# Redesigning a minibinder for a bacterial DUF3828 protein

The target is a bacterial DUF3828 domain-containing protein.

Target sequence: MRLLIAAAALLLLGQPAFAQSFADPKALLEALYAGYMPPNDYPPDETGLQSERLNGLFEKDQQEANGEIGRIDFAPYINGQDYQISDLAIGEPYLAGGKAVVKVTFRNFDTPQELGFLLVNEDGWKIDDVWGGSADYSYDLLDILQSPLP

Starting minibinder: EEEEYEEEEEEEALKLLEEVRSYKESKGVKDEEIEEYLKSILTGNKVFFLRQFLKKLLELLDDDDDDD

Co-folded model of the target and the binder:
Amino acid sequence: MRLLIAAAALLLLGQPAFAQSFADPKALLEALYAGYMPPNDYPPDETGLQSERLNGLFEKDQQEANGEIGRIDFAPYINGQDYQISDLAIGEPYLAGGKAVVKVTFRNFDTPQELGFLLVNEDGWKIDDVWGGSADYSYDLLDILQSPLP
Amino acid sequence: EEEEYEEEEEEEALKLLEEVRSYKESKGVKDEEIEEYLKSILTGNKVFFLRQFLKKLLELLDDDDDDD
């Protein structure tokens, strides 16, 4: 007599969609930052939160780097490699033309960060650019990804 | 010098801010909506952040106008 594994069938029935769709720009950014805050690590699917254009630039960077560090060597949504996020404030979006801009502020460890986000609606809101940073380092992600390899 | 470079960035940010305000007046966008939004982003003191934010905001406003 073989033991039936009904648990495997239950796992298949409970699966959520792999890519989330956000009808609200603020909800997109809340989901992004939830991945960086306890008890979580890095979000498992930033590709699902980013525009096709931004994903394409990341893919190109990885391909051209050919296993080395490419144009981007830090996490652009937290301005660092390590993180301990506090005092997160996601501003109200300004919406026009299927796009939005949002100011986000937080502390990463003891360092204040001030970021701006460009969001686009591609069957749900997606990240298309981020800029800003700290007093020590400021950046625009698209500028980095569109620059020559270091 | 570095002093000159920083003054140029501040001047560009102020020009962009004036363009945003002028754009909303010319297009009939309500002053209090855009002015409240500008106050929320101007609380920071980093010129780079403000300059980039205003550029993106202008592009977004201009893109919205293309459908009219």

Every structure and binding outcome here comes from a prediction, with nothing measured.

## F53S

What happens when serine replaces the binder's Phe53, which lies against the target's Val101, Val102, Lys103, Gly116 and Trp131? Predicted affinity rises sharply. Ser53 touches only Trp131 and hydrogen-bonds to it. The phenyl ring may have been too bulky to let the third helix settle against these strands. This variant becomes the working design.

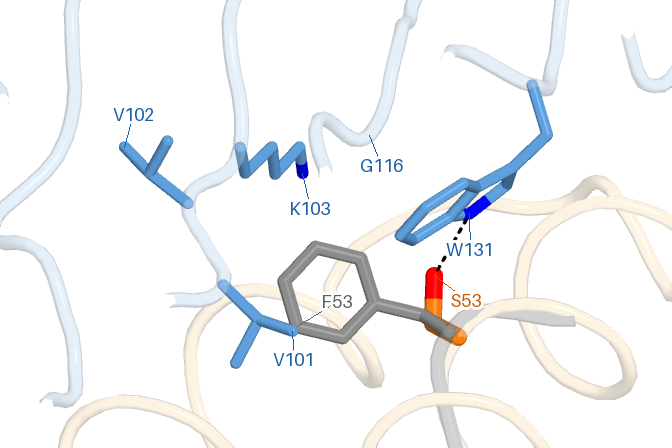
F53S, old side chain gray and new orange, with target Val101, Lys103, Gly116 and Trp131 in blue. Each close-up shows one of several predicted models, with close polar atoms joined by dashes; only those that persist from model to model count as bonds in the text.

## E1N, E4M, Y5M and Q52K

Binder positions 1, 4 and 5 have no steady target contact, while Gln52 touches the target's Trp131 and hydrogen-bonds to its Asp140. How do these four substitutions fare? Computed binding goes up, and all are carried forward. Lys52 stays against Trp131 and forms salt bridges with the target's Asp140 and Asp143. Charge pairing is a plausible reason, though this variant does not isolate it.

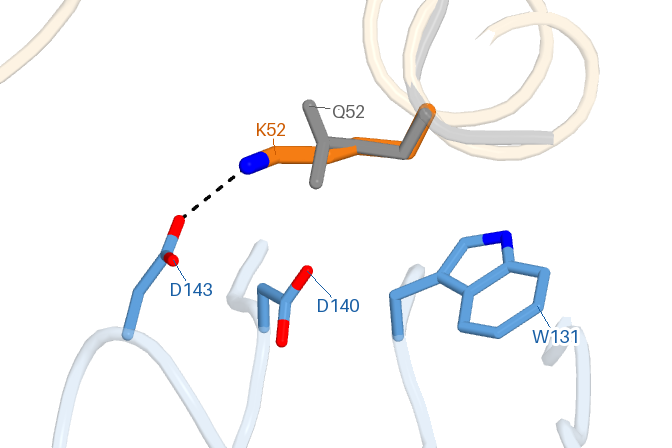
Q52K with target Trp131, Asp140 and Asp143.

## K39L

Does leucine suit position 39 in the binder's second helix, where lysine has no lasting contact with the target? The variant ranks far worse, and the calculation cannot place it reliably. Interface contacts do not explain this.

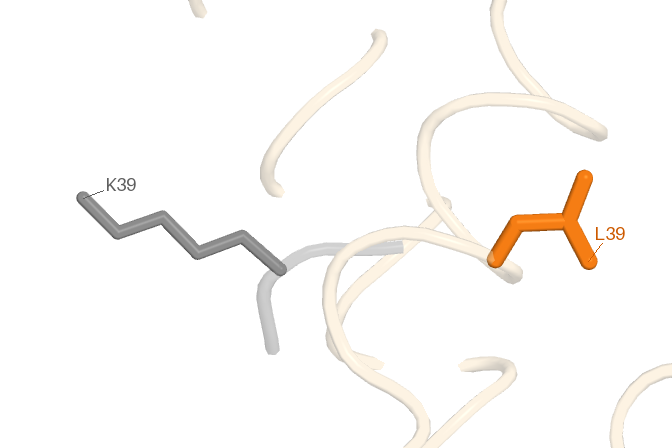
K39L overlaid on the earlier pose, with no target residue close enough to draw.

## N45G, F48W, K52N and K56R

The binder's Asn45 makes a backbone hydrogen bond with target Glu114, and Phe48 meets target Gly132, Ser138 and Tyr139. Lys52 and Lys56 flank the target's Trp131 and pair with its aspartates. What comes of changing all four? Predicted affinity is about level, so the working design stays. Trp48 reaches further, to target Trp131 and Asp140, but Gly45 only grazes Glu114 and Asn52 has no salt bridges. Arg56 keeps the bridge to target Asp129 and loses that to Asp140. Gains and losses may cancel.

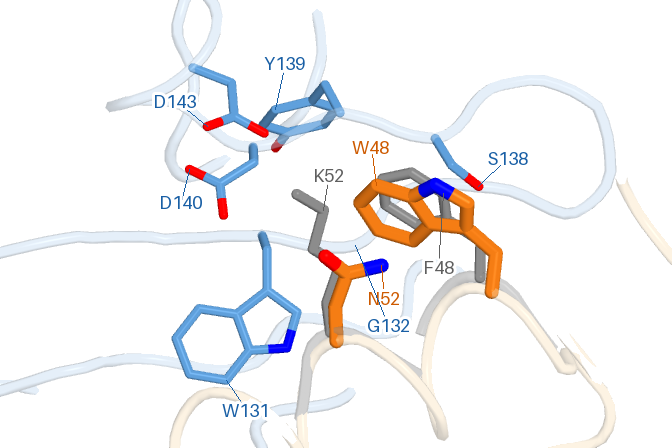
F48W and K52N with target Trp131, Ser138, Tyr139, Asp140 and Asp143.

## Y37H

Can histidine stand in for the binder's Tyr37, which rests on the target's Tyr94, Val101 and Val102? Computed binding goes down. His37 keeps Tyr94 and Val101 but loses Val102, and the binder's Lys56 gives up its salt bridges. A smaller, more polar ring probably covers this hydrophobic patch less well.

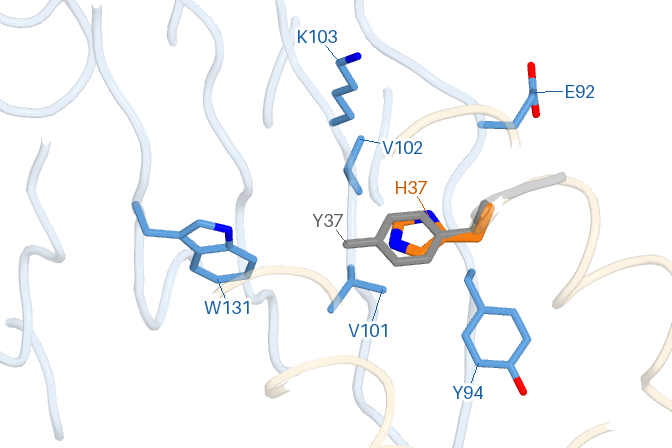
Y37H with target Tyr94, Val101 and Val102.

## F49R and L61P

The binder's Phe49 sits against target Lys103, Glu114, Leu115 and Trp131, and Leu61 against target Tyr94. What do arginine and proline do here? The pair is strongly disfavored by the calculation, which finds no dependable binding mode. Arginine puts a charge beside Lys103, and proline tends to break helices, so either could be responsible.

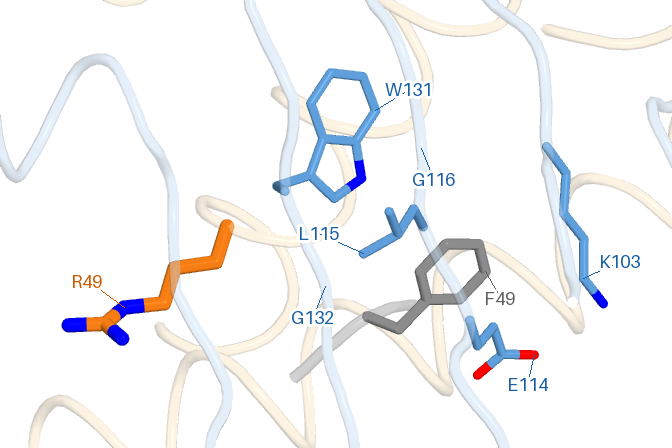
F49R overlaid on the earlier pose, with target Lys103, Glu114, Leu115 and Trp131.

## Y37E

How does glutamate compare with the binder's Tyr37 over the target's Tyr94 and neighboring valines? Predicted affinity falls steeply, and the binder's placement becomes uncertain. Burying a carboxylate on nonpolar side chains is likely costly, which fits the milder loss with histidine.

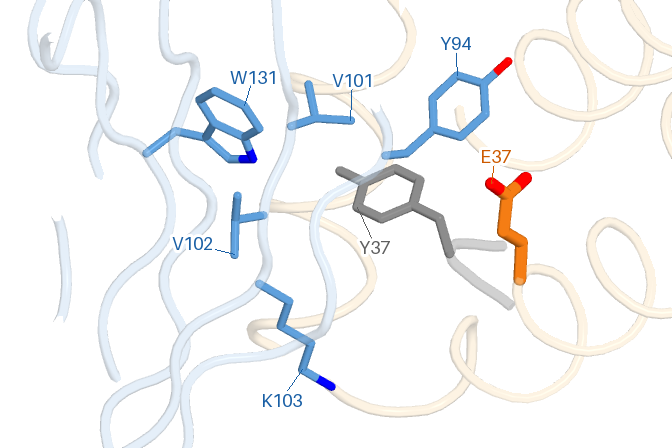
Y37E overlaid on the earlier pose, with target Tyr94, Val101 and Val102.

## S40P

Ser40, in the binder's second helix, makes a backbone hydrogen bond with the target's Lys103. What is the effect of proline? It is computed to be highly unfavorable. Pro40 keeps that bond and presses against Lys103, while the binder's Lys56 loses its bridge to target Asp140. These modest changes hardly account for the drop, so helix strain is a possible cause.

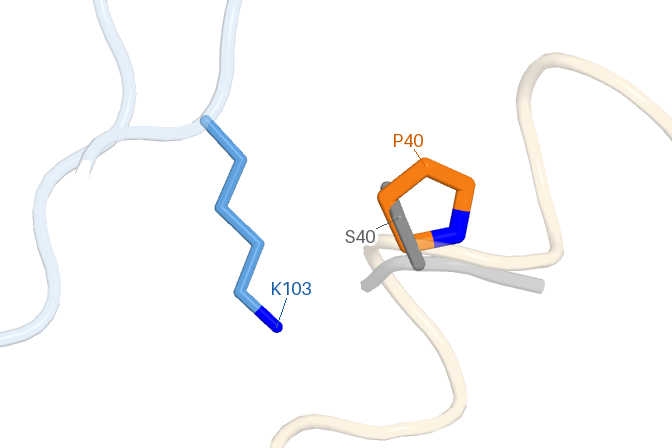
S40P with target Lys103.

## Y37I, F49M, L60I and L61M

Binder Tyr37, Leu60 and Leu61 all touch the target's Tyr94, with Leu60 also spanning Ala96 and Lys99 through Val101. Phe49 lies by the target's Trp131. Are other hydrophobic residues interchangeable with these? The variant ranks much worse and yields no trustworthy complex. Shape seems to matter as well as hydrophobicity, though no single substitution can be blamed.

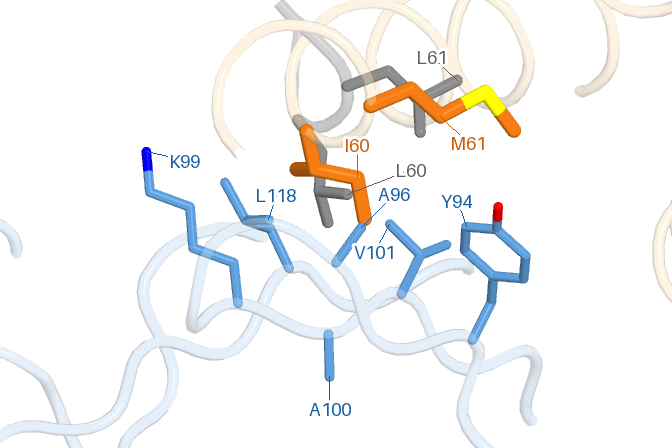
L60I and L61M with target Tyr94, Ala96, Lys99 and Val101.

## D64W

The binder's Asp64 touches target Ala96 and Gly97 and hydrogen-bonds to the Gly97 backbone. What does tryptophan change? Computed binding barely moves, and the substitution is not kept. Trp64 meets the same residues without the hydrogen bond, perhaps making up for it with a larger surface.

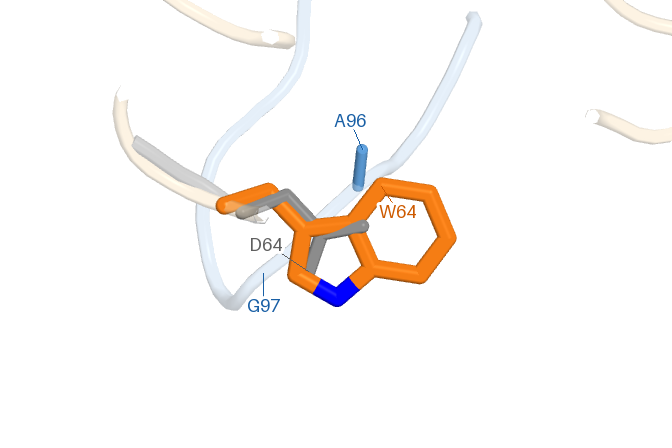
D64W with target Ala96 and Gly97.

## E33R, G44A, N45A and K46Q

Binder Glu33 touches target Tyr94. Around the turn into the third helix, Gly44 brushes target Lys103 and Glu114, Asn45 bonds to Glu114 through backbone, and Lys46 meets target Ala135. How does replacing all four turn out? Predicted affinity falls a long way, leaving no well-defined complex. Glycine and asparagine often support tight turns, so the loop may suffer, but the charge changes could matter too.

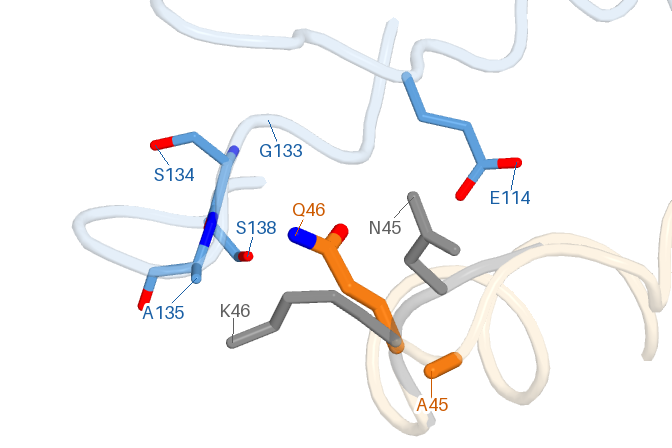
K46Q and N45A with target Glu114, Ser134 and Ala135.

## L60A and D64E

Binder Leu60 covers the target's Tyr94, Ala96, Lys99, Ala100 and Val101, while Asp64 sits by its Ala96 and Gly97. What follows from shortening one and lengthening the other? The pair is favored by the calculation and joins the working design.

The binder shifts its pose. Ala60 touches target Lys99 and Leu118, and Glu64 forms a salt bridge with Lys99. The first helix gains contacts, with Val20 on target Tyr94 and Tyr23 on target Ala96 and Gly97, while some others are lost, including that of Tyr37 with target Val102. Reduced bulk may permit the move and the bridge may steady it, but their effects cannot be separated.

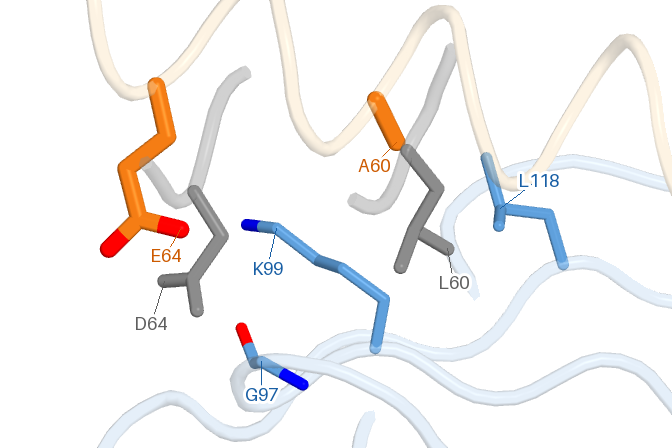
L60A and D64E with target Gly97, Lys99 and Leu118, the old binder overlaid on the new pose.

## E36Q, Y37W, A60G and E64R

Binder Glu36 now touches target Glu92, Tyr37 lies on target Tyr94 and Val101, and Ala60 and Glu64 meet target Lys99. What do these four substitutions bring? Computed binding goes down sharply, with no reliable placement. Arginine could repel Lys99, glycine could loosen the helix, and tryptophan could crowd its site.

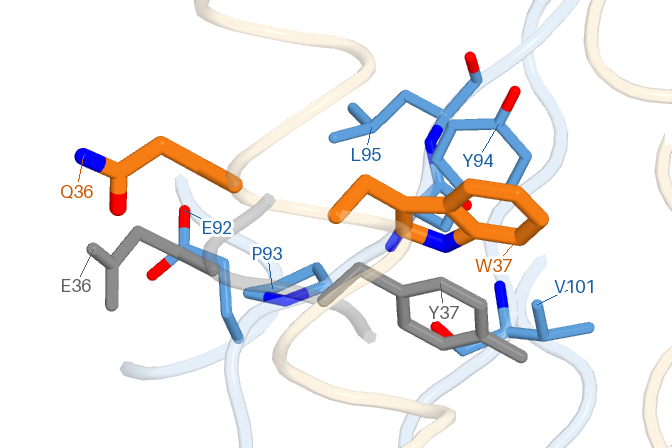
Y37W and E36Q overlaid on the earlier pose, with target Glu92, Tyr94 and Val101.

## L17A

Leu17, in the binder's first helix, contacts the target's Tyr94. Is alanine enough there? The variant ranks far worse. Ala17 no longer holds a contact with the target, and binder Tyr23, Glu33 and Glu36 lose interactions along the target's Glu92 to Ala96 stretch. Leucine probably helps seat this whole side of the binder.

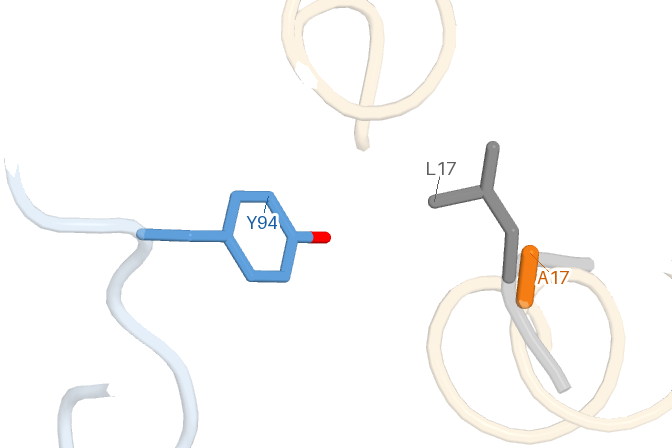
L17A with target Tyr94.

## F49W

The binder's Phe49 now touches target Lys103, Glu114, Leu115, Gly116, Trp131 and Gly132. How does a larger ring do? It is computed to be very unfavorable. Trp49 gains a hydrogen bond to Glu114 but touches only that residue and Lys103, and binder Asn45 loses its bond to Glu114. The indole appears too large for the site that phenylalanine fills.

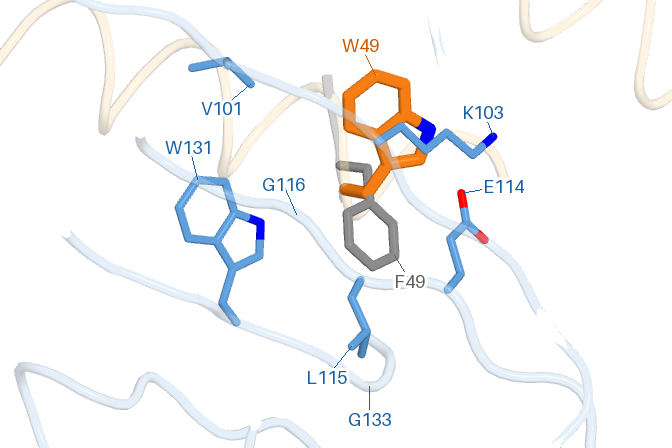
F49W with target Lys103, Glu114, Leu115, Gly116 and Trp131.

## L14I and S53F

Binder Leu14 has no steady target contact, and Ser53 now rests against target Val101. What happens with isoleucine at 14 and phenylalanine back at 53? Predicted affinity falls heavily, and the binding mode is unresolved. This fits the earlier suggestion of crowding at 53, although L14I may contribute.

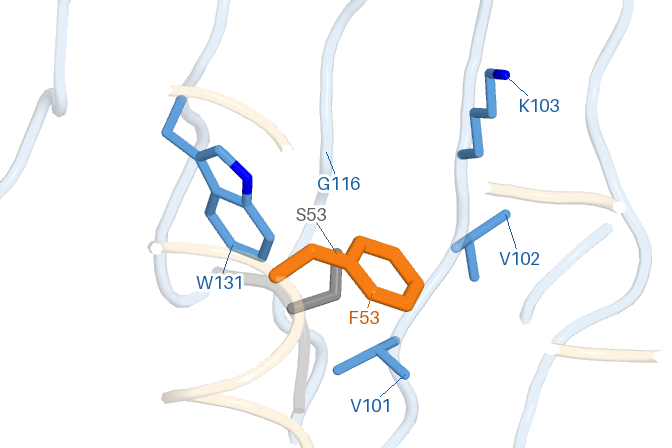
S53F with target Val101, Lys103, Gly116 and Trp131.

## L17M

Can methionine take over the contact between binder Leu17 and target Tyr94? It is strongly disfavored by the calculation, and no convincing complex emerges. Taken with the alanine result, this suggests that leucine's branched shape matters here.

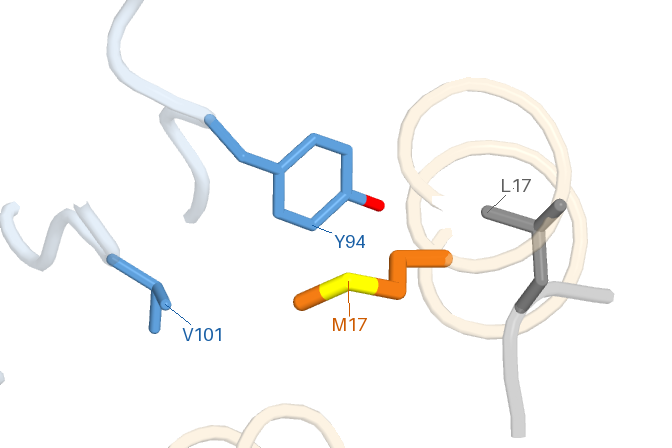
L17M with target Tyr94 and Val101.

## The resulting design

The best design overall carries E1N, E4M, Y5M, Q52K, F53S, L60A and D64E. Its modelled interface is confident, and its predicted affinity is far above that of the start.

Final sequence: NEEMMEEEEEEEALKLLEEVRSYKESKGVKDEEIEEYLKSILTGNKVFFLRKSLKKLLEALDDEDDDD

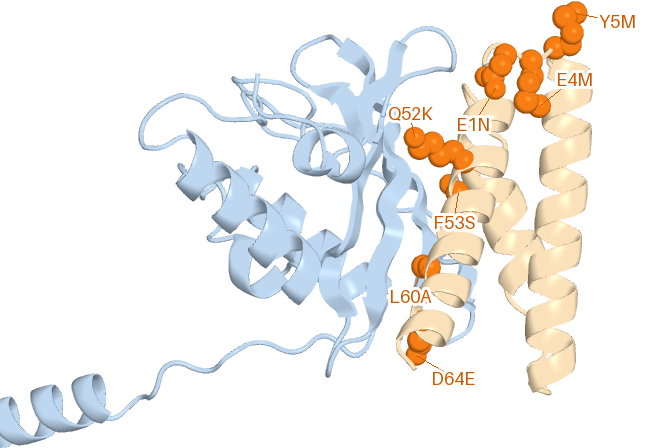
The final complex, target pale blue and binder pale orange, with side chains that differ from the start as orange spheres.

## What this target wants from a binder

The predictions favor hydrophobic cover over the target's Tyr94 and Val101, with leucine at binder position 17 and tyrosine at 37, joined in the model by Val20, Ile34, Leu54 and Leu57. They favor phenylalanine at 49, between the target's Lys103 and Trp131, and a small serine at 53.

With less certainty, since these were only varied in groups, they favor alanine at 60 and complementary charges at the edges: binder Lys52 and Lys56 facing target Asp140 and Asp129, and binder Glu64 facing target Lys99.

They weigh against histidine or glutamate at 37, larger rings at 49, phenylalanine at 53, alanine or methionine at 17, and proline at 40. Even a position without steady target contact needs care, as leucine at 39 is strongly disfavored.